# Antibody contacts on a Corynebacterium exporter family protein

This site asks a binder to handle two kinds of chemistry at once. Its largely helical surface places aromatic and aliphatic side chains, which favor burial, close to arginines and carboxylates, which need water or polar partners. The target is a threonine/serine exporter family protein from Corynebacterium, possibly a single domain, and the binder is an antibody Fv. All structures and binding outcomes here are computed, and none is measured.

Target sequence: MADNHVEFAQEANTALRFGMLLLSAGASSYRVIRAVKRCARSLGFDKADALVGFNTISCTFHHGEEFRTVSPRW

Starting Fv: VH: QVQLVQSGAEMKKPGASVKVSCKASGYTFTSRLMHWVRQAPGQGLEWMGWINRKSGKTNYAQKFQDWVTMTRDTSINTAYMELRLRSDDTAVYYCARLLLGEGGGIHIDWGQGTLVTVSS VL: DIQMTQSPSFLSASVGDRVTITCRASQGIELFLAWYQQKPGKAPKLLIYAASALSRGVPSRFGGSGSGTEFTLTISSLQPEDFATYYCQQFYGPPYTFGPGTKVEIK

Folding the sequences together gives this model.
């Protein structure tokens, strides 16, 4: 129970790192959004909804009824 | 050190089932998924599926869909893979989980493997 | 299903050699490619994820590159402990298939 927030954050950061790698490689916003969603599925999230801005990705991740929005910048 | 410990080797006949256990200890920053991967003698690696250790949801490769059942017992931090055996299912069966770092780095923790031998 | 192939299947090399192993996917998998090392009787060990990111504790002589359908693993100066079988794996979509392996042996 107490570890859910840390595990959730680390899973989310992993998926976002994949998206950021694609952004830095020049991928379109569409490809980055797909990649974040795809990585989230491989980590066991039920759903991920991403938005790509100028130098940021905002993503909401779901594990059942739990969800968390993470928005790193670079 | 290996922090996933699997049950011992098994010898079975076609038509029997085997249930391989995978007990996790120690590390608190792992992904929810436990993966199962097998390797026939002298051959490559084959992904079988995963179980979400918290929800119990599963995802099986279609090849195994009617043959494998993955379960877990959260009270003893143990995942199980049960397979209805055919003659070509001789393999080492591994459990594996991702270990996740704070910066999104990835490492994989593997069980030691369980040899299941199917002979007539 | 996404089929993964590797070349060469077998490679004989000397300590100090530069070694390159290729993995190809039957469809585009973007950067969703991992590389593993496996020694006889042992579980695989993750070397590289996301096509080019080194896993924890992996020596810098290992490098990965590629995207889409073609990927390479490079060992810049082969060491005695690097004689093993190397597998790629896509994690673009389930089933998360592996390549057939490349065995690297001492010349």
């Amino acid at each position: 129970m107490a570890d859910n927030h840390v595990e959730f954050a680390q899973e989310a950061n992993t998926a976002l790192r994949f998206g950021m790698l694609l952004l830095s490689a020049g991928a379109s916003s569409y490809r980055v959004i797909r990649a974040v969603k795809r990585c989230a599925r491989s980590l066991g999230f039920d759903k991920a909804d991403a938005l790509v801005g100028f130098n940021t990705i905002s993503c909401t991740f779901h594990h059942g009824e739990e969800f968390r929005t993470v928005s790193p910048r670079w | 050190q290996v922090q996933l410990v699997q049950s011992g080797a098994e010898m079975k006949k076609p038509g029997a089932s085997v249930k391989v256990s995978c007990k996790a200890s120690g590390y608190t920053f792992t992904s929810r998924l436990m993966h199962w991967v097998r390797q026939a003698p002298g051959q490559g690696l084959e992904w079988m599926g995963w179980i979400n250790r918290k929800s119990g949801k599963t995802n099986y490769a279609q090849k195994f869909q009617d043959w494998v059942t993955m379960t877990r017992d959260t009270s003893i931090n143990t995942a199980y893979m049960e397979l209805r055996l055919r003659s070509d299912d001789t393999a080492v069966y591994y459990c594996a989980r991702l270990l996740l770092g704070e910066g999104g780095g990835i490492h994989i923790d593997w069980g030691q493997g369980t040899l299941v031998t199917v002979s007539s | 299903d996404i089929q993964m192939t590797q070349s060469p299947s077998f490679l004989s090399a000397s300590v100090g050699d530069r070694v390159t192993i290729t993995c190809r996917a039957s469809q585009g998998i973007e950067l969703f490619l991992a590389w593993y090392q496996q020694k006889p009787g042992k579980a695989p060990k993750l070397l590289i994820y996301a096509a080019s990111a080194l896993s924890r504790g992996v020596p810098s002589r290992f490098g990965g590159s590629g995207s889409g359908t073609e990927f390479t693993l490079t060992i810049s100066s082969l060491q005695p402990e690097d004689f093993a079988t190397y597998y790629c794996q896509q994690f673009y979509g389930p089933p998360y298939t592996f390549g057939p392996g490349t065995k690297v042996e001492i010349k």

Numbering is sequential along each chain. Binder residues are marked VH or VL. Each variant is built on and compared with the reference, the best design up to that point, which is initially the starting Fv.

## The VH loops and the VL aromatics

VH F29D with VH L100F comes out far behind in the prediction. In the reference, VH Phe29 in CDR-H1 rests on target Val6 and Gln10, and VH Leu100 in CDR-H3 on target Gln10 and Glu11. The variant has no reliable pose. Either charge at a packing position or the added ring could be responsible.

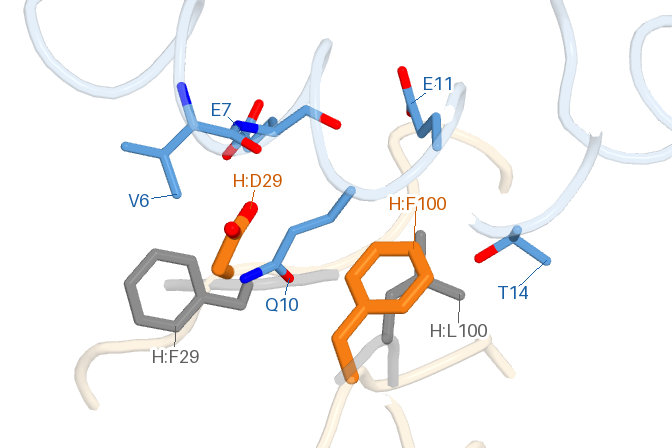
VH F29D and L100F are laid onto the earlier pose near target Val6, Gln10 and Glu11, with old side chains gray, new ones orange and target residues blue. In every panel, a dashed line is a polar contact in that particular model; some don't hold up in repeat predictions, and the text doesn't count them.

Pairing VH G103K with VL F32Y underperforms badly in silico. VH Gly103 only grazes target Arg17, while VL Phe32 in CDR-L1 nestles among target Phe18, Ala35, Arg38 and Cys39. The variant cannot be placed confidently. Charge repulsion and a buried hydroxyl are both plausible causes.

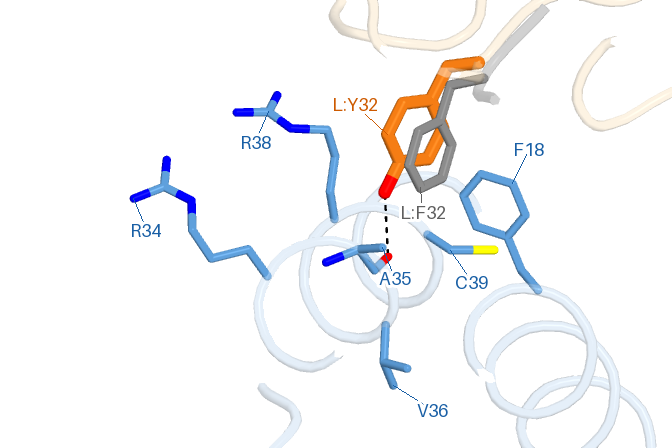
VL F32Y is shown with target Phe18, Ala35, Arg38 and Cys39.

VH R32I is inferior by the score. VH Arg32 in CDR-H1 forms salt bridges with target Glu11 and Glu66, a backbone hydrogen bond to Glu11 and a hydrogen bond to His63. Isoleucine cannot supply the side-chain bonds, which may explain why the pose becomes uncertain.

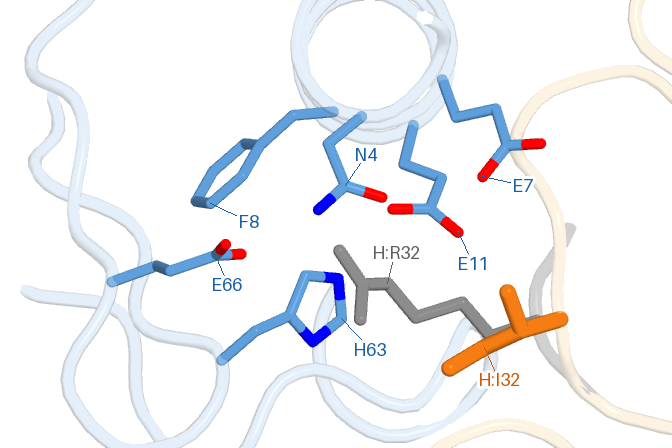
VH R32I is laid onto the earlier pose beside target Glu11, His63 and Glu66.

VL F91Y comes out far behind in the prediction. VL Phe91 in CDR-L3 lies against target Phe18, and tyrosine yields no dependable pose. The added hydroxyl may find neither room nor a partner.

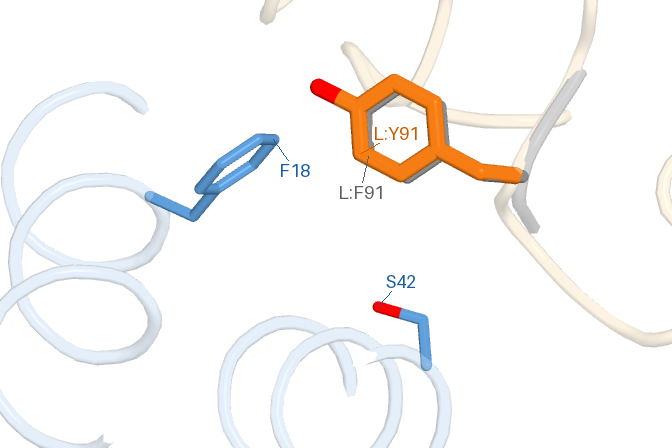
VL F91Y is laid onto the earlier pose near target Phe18 and Ser42.

Together, VH T30S and VL L31Q underperform in silico. VH Thr30 only brushes target Glu7 and Glu11, whereas VL Leu31 packs against target Leu22. The variant's placement is uncertain. A polar amide probably suits that leucine poorly, though the two substitutions are not separated.

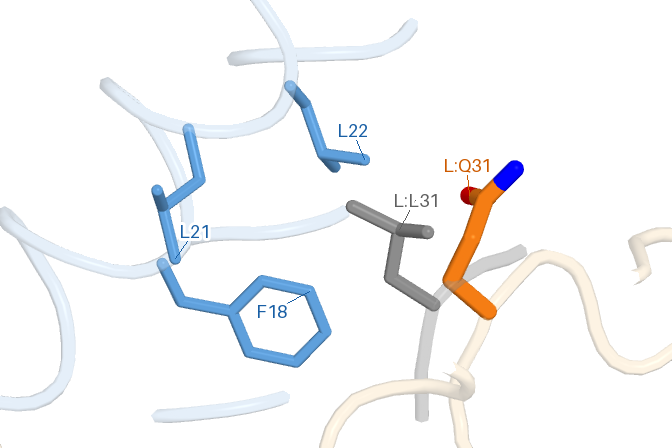
VL L31Q appears with target Phe18, Leu21 and Leu22.

## VL around target Phe18 and Arg38

The variant carrying VL L31I and VL Y92W is superior by the score. VL Ile31 keeps the contact with target Leu22 and adds Phe18, extending the nonpolar packing. In CDR-L3, VL Trp92 gives up tyrosine's side-chain hydrogen bonds to target Arg34 and Arg38, but lies against both and keeps the backbone bond to Arg38. Both substitutions enter the reference.

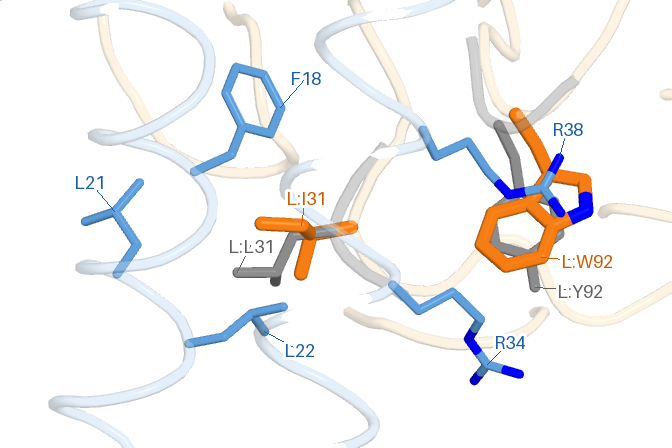
VL L31I and Y92W are shown with target Phe18, Leu22, Arg34 and Arg38.

VL F32W is far inferior by the score. Phenylalanine fits among target Phe18, Ala35, Arg38 and Cys39, but tryptophan gives no trustworthy pose. The space probably cannot take a larger ring, which would also fit the earlier tyrosine variant.

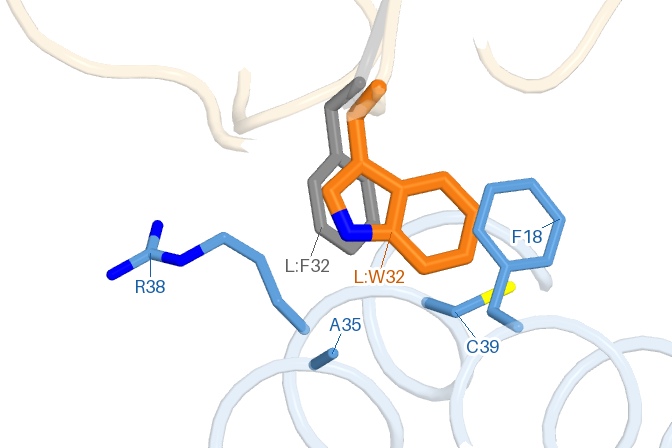
VL F32W is laid onto the earlier pose among target Phe18, Ala35, Arg38 and Cys39.

With VL A50F in CDR-L2, the design comes out behind in the prediction. Alanine touches target Phe18, and phenylalanine reaches Cys39 as well. However, VL Ile31 loses target Leu22 and VL Trp92 loses target Arg34, suggesting that the bulk displaces neighboring contacts.

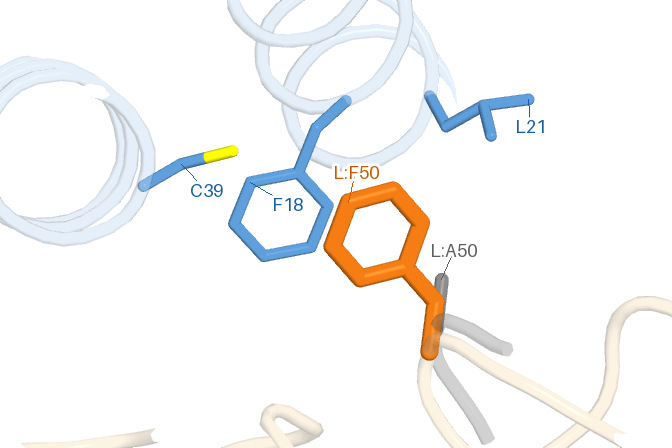
VL A50F appears with target Phe18, Leu21 and Cys39.

The reversion VL W92Y is about level by the score, so tryptophan stays. Tyrosine retains the packing and backbone bond at target Arg38, and trades contact with Arg34 for another hydrogen bond to Arg38. Either ring seems adequate, which points to VL L31I as the main source of the earlier gain.

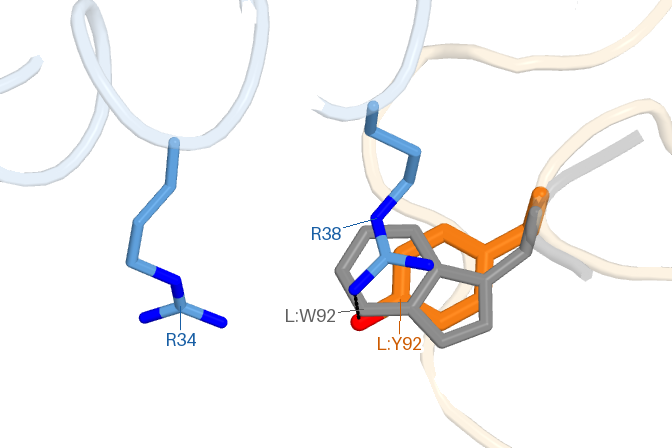
VL W92Y is shown beside target Arg34 and Arg38.

## The VH contact surface

VH I106Y underperforms in silico. VH Ile106 in CDR-H3 packs against target Thr14 and Phe18. Tyrosine keeps Thr14 and hydrogen-bonds to it but loses Phe18, while VL Pro94 gains contact with target Arg41. The larger polar ring apparently fits less well despite its new bond.

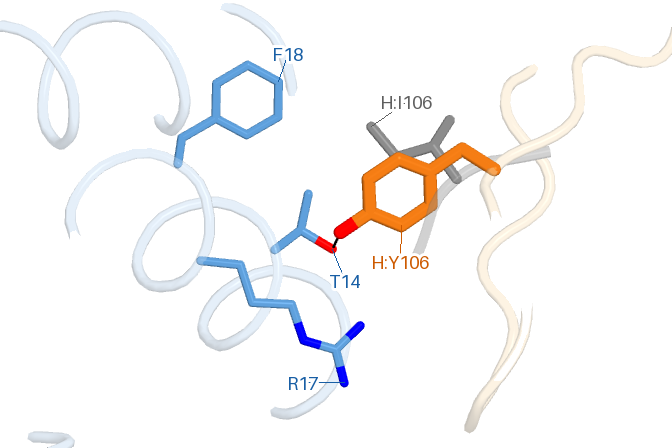
VH I106Y appears with target Thr14, Arg17 and Phe18.

VH L100G is inferior by the score. Leucine lies against target Gln10 and Glu11, with a backbone hydrogen bond to Gln10, whereas glycine only skims Gln10 and Thr14. VL Tyr49 gains packing on target Arg17, and VL Trp92 loses target Arg34. Reduced packing or a looser loop may be the cost.

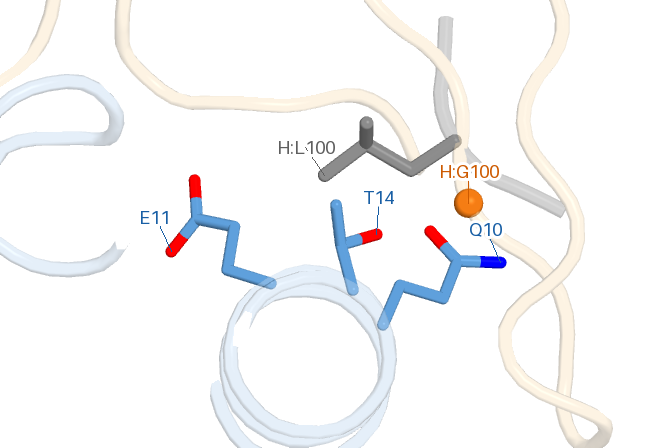
VH L100G is shown with target Gln10, Glu11 and Thr14.

VH L33R in CDR-H1 underperforms by a wide margin in silico. Leucine covers target Leu43 and Gly44, and arginine leaves the pose unresolved. A long, charged side chain is probably hard to bury on this nonpolar spot.

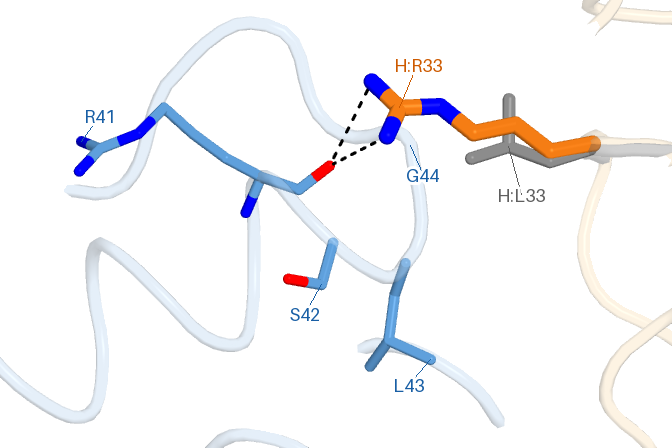
VH L33R appears near target Arg41, Leu43 and Gly44.

Combining VH L100A and VH I106G comes out roughly even in the prediction, and neither is kept. VH Ala100 trades target Gln10 and Glu11 for a faint touch on Thr14, VH Gly106 has no steady contact, and VL Trp92 loses target Arg34. Meanwhile, VH Arg32 gains target Phe8, and VH Glu102 gains target Thr14 and Arg17. These gains may compensate, so the two original side chains are not indispensable.

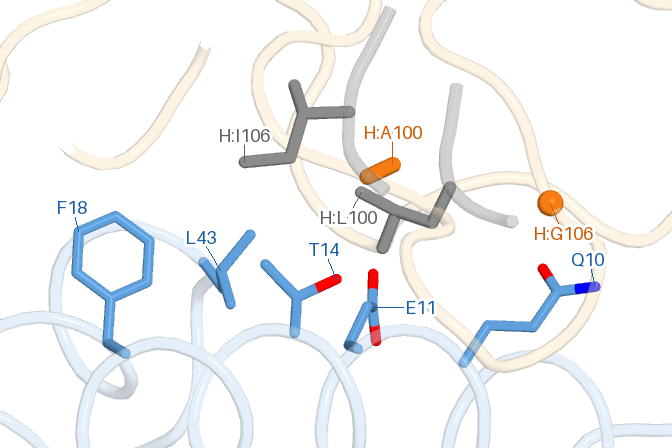
VH L100A and I106G are shown with target Gln10, Glu11, Thr14 and Phe18.

VH G103L performs much like the reference in silico and is not adopted. Glycine's backbone hydrogen bond to target Arg17 gives way to a glancing leucine contact, suggesting that this CDR-H3 position contributes little.

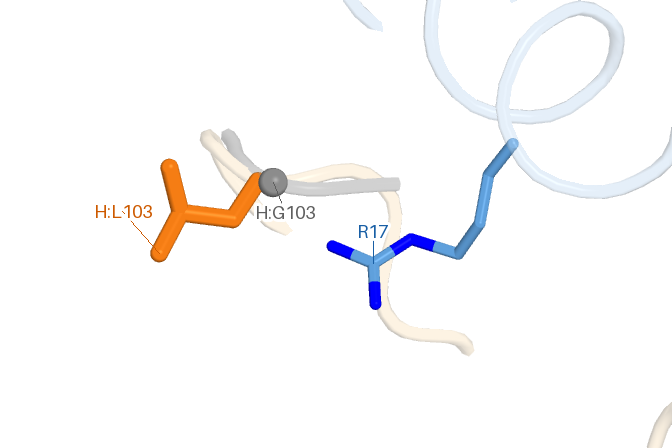
VH G103L appears beside target Arg17.

VH F29I outperforms the reference in silico and is carried forward. Phenylalanine, which in this reference contacts target Asp3 and Val6, yields to an isoleucine lying along Val6, Glu7 and Gln10. VH Tyr27 also picks up target Met1. The compact, branched side chain seems to follow the helix surface more closely.

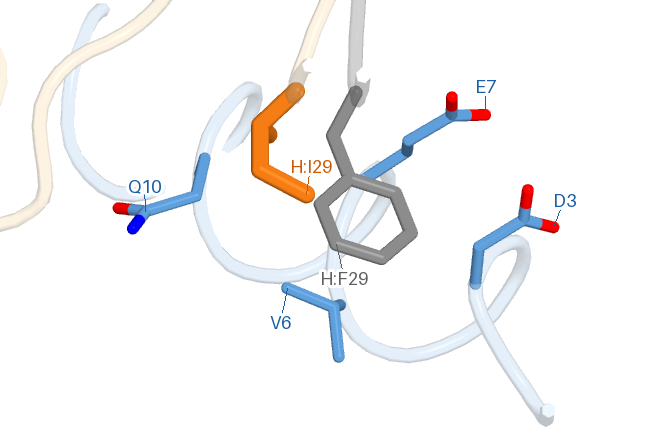
VH F29I is shown with target Asp3, Val6, Glu7 and Gln10.

## Around the target's charged residues

VH R32L with VL A53R is far inferior by the score. Leucine cannot reproduce the salt bridge from VH Arg32 to target Glu11 or its hydrogen bond to His63. VL Ala53, which just brushes target Arg17, becomes a like charge. No credible pose emerges. The result agrees with VH R32I, though either substitution could contribute.

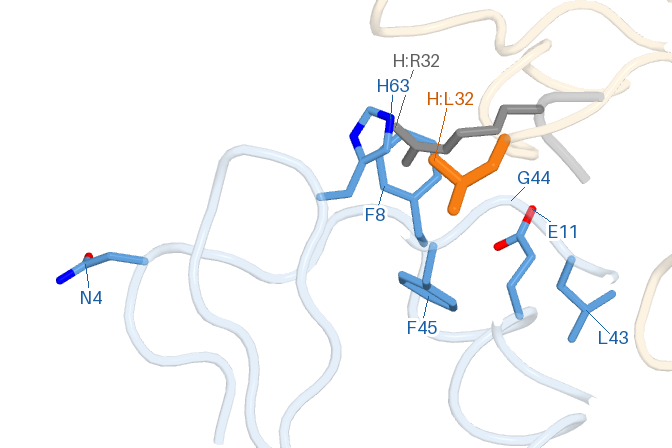
VH R32L appears near target Phe8, Glu11 and His63.

VH L100I comes out far behind in the prediction. Isoleucine contacts target Gln10 and Glu11 just as leucine does, so local contacts do not explain the drop. Elsewhere, VH Arg32 switches its salt bridge from target Glu11 to Glu66, VH Lys54 loses its bridge to target Glu7, and VH Tyr27 leaves target Met1. Branching next to the backbone may shift the loops.

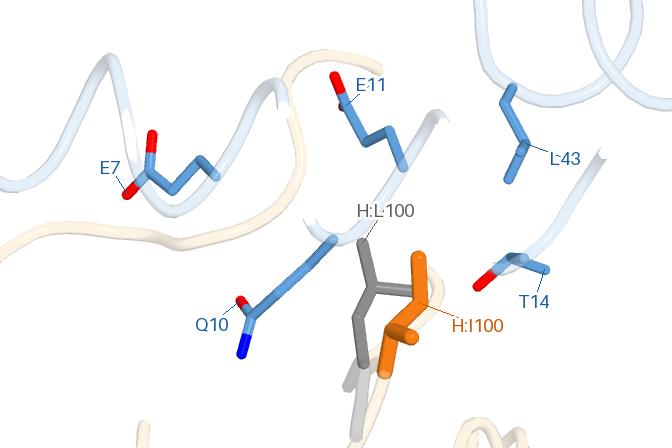
VH L100I is shown with target Glu7, Gln10, Glu11 and Thr14.

VL G93D in CDR-L3 is far superior by the score and joins the reference. Glycine scarcely reaches target Arg38, whereas aspartate forms salt bridges with Arg38 and Arg41. VL Glu30 also gains a bridge to target Arg31 and VL Ile31 reaches target Leu21, although VH Tyr27 loses target Met1. Charge pairing with this basic helix probably drives the gain.

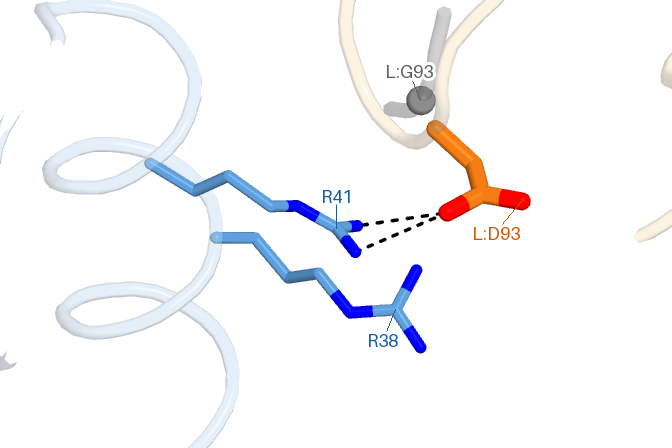
VL G93D appears beside target Arg38 and Arg41.

## The resulting interface

The best design carries VH F29I and VL L31I, Y92W and G93D. It comes out far ahead of the starting Fv in the prediction, with a confidently modelled interface.

Final Fv: VH: QVQLVQSGAEMKKPGASVKVSCKASGYTITSRLMHWVRQAPGQGLEWMGWINRKSGKTNYAQKFQDWVTMTRDTSINTAYMELRLRSDDTAVYYCARLLLGEGGGIHIDWGQGTLVTVSS VL: DIQMTQSPSFLSASVGDRVTITCRASQGIEIFLAWYQQKPGKAPKLLIYAASALSRGVPSRFGGSGSGTEFTLTISSLQPEDFATYYCQQFWDPPYTFGPGTKVEIK

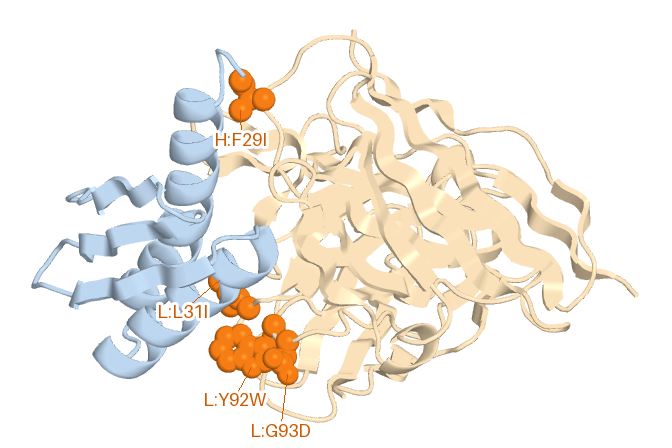
The whole complex shows the target in pale blue, the binder in pale orange and side chains that differ from the start as orange spheres.

The predictions favor close-fitting nonpolar side chains around target Phe18, Leu21 and Leu22: isoleucine at VL 31, phenylalanine at VL 32 and 91, and alanine at VL 50. On the target's basic helix, they favor aspartate at VL 93 facing Arg38 and Arg41, beside tryptophan or tyrosine at VL 92. VL Glu30 adds modelled salt bridges to target Arg31 and Arg34.

On the VH side, they favor isoleucine at 29 along the target's first helix, leucine at 33 over target Leu43, and arginine at 32 for target Glu11 and His63. VH Lys54 and Lys57 pair with target Glu7 and Asp46, though neither is varied here. Leucine at VH 100 and isoleucine at VH 106 serve well, but an alanine and glycine pair does about equally.

The predictions argue against larger or hydroxyl-bearing rings around target Phe18, charge at VH 33, a nonpolar replacement for VH Arg32, and isoleucine or a lone glycine substitution at VH 100.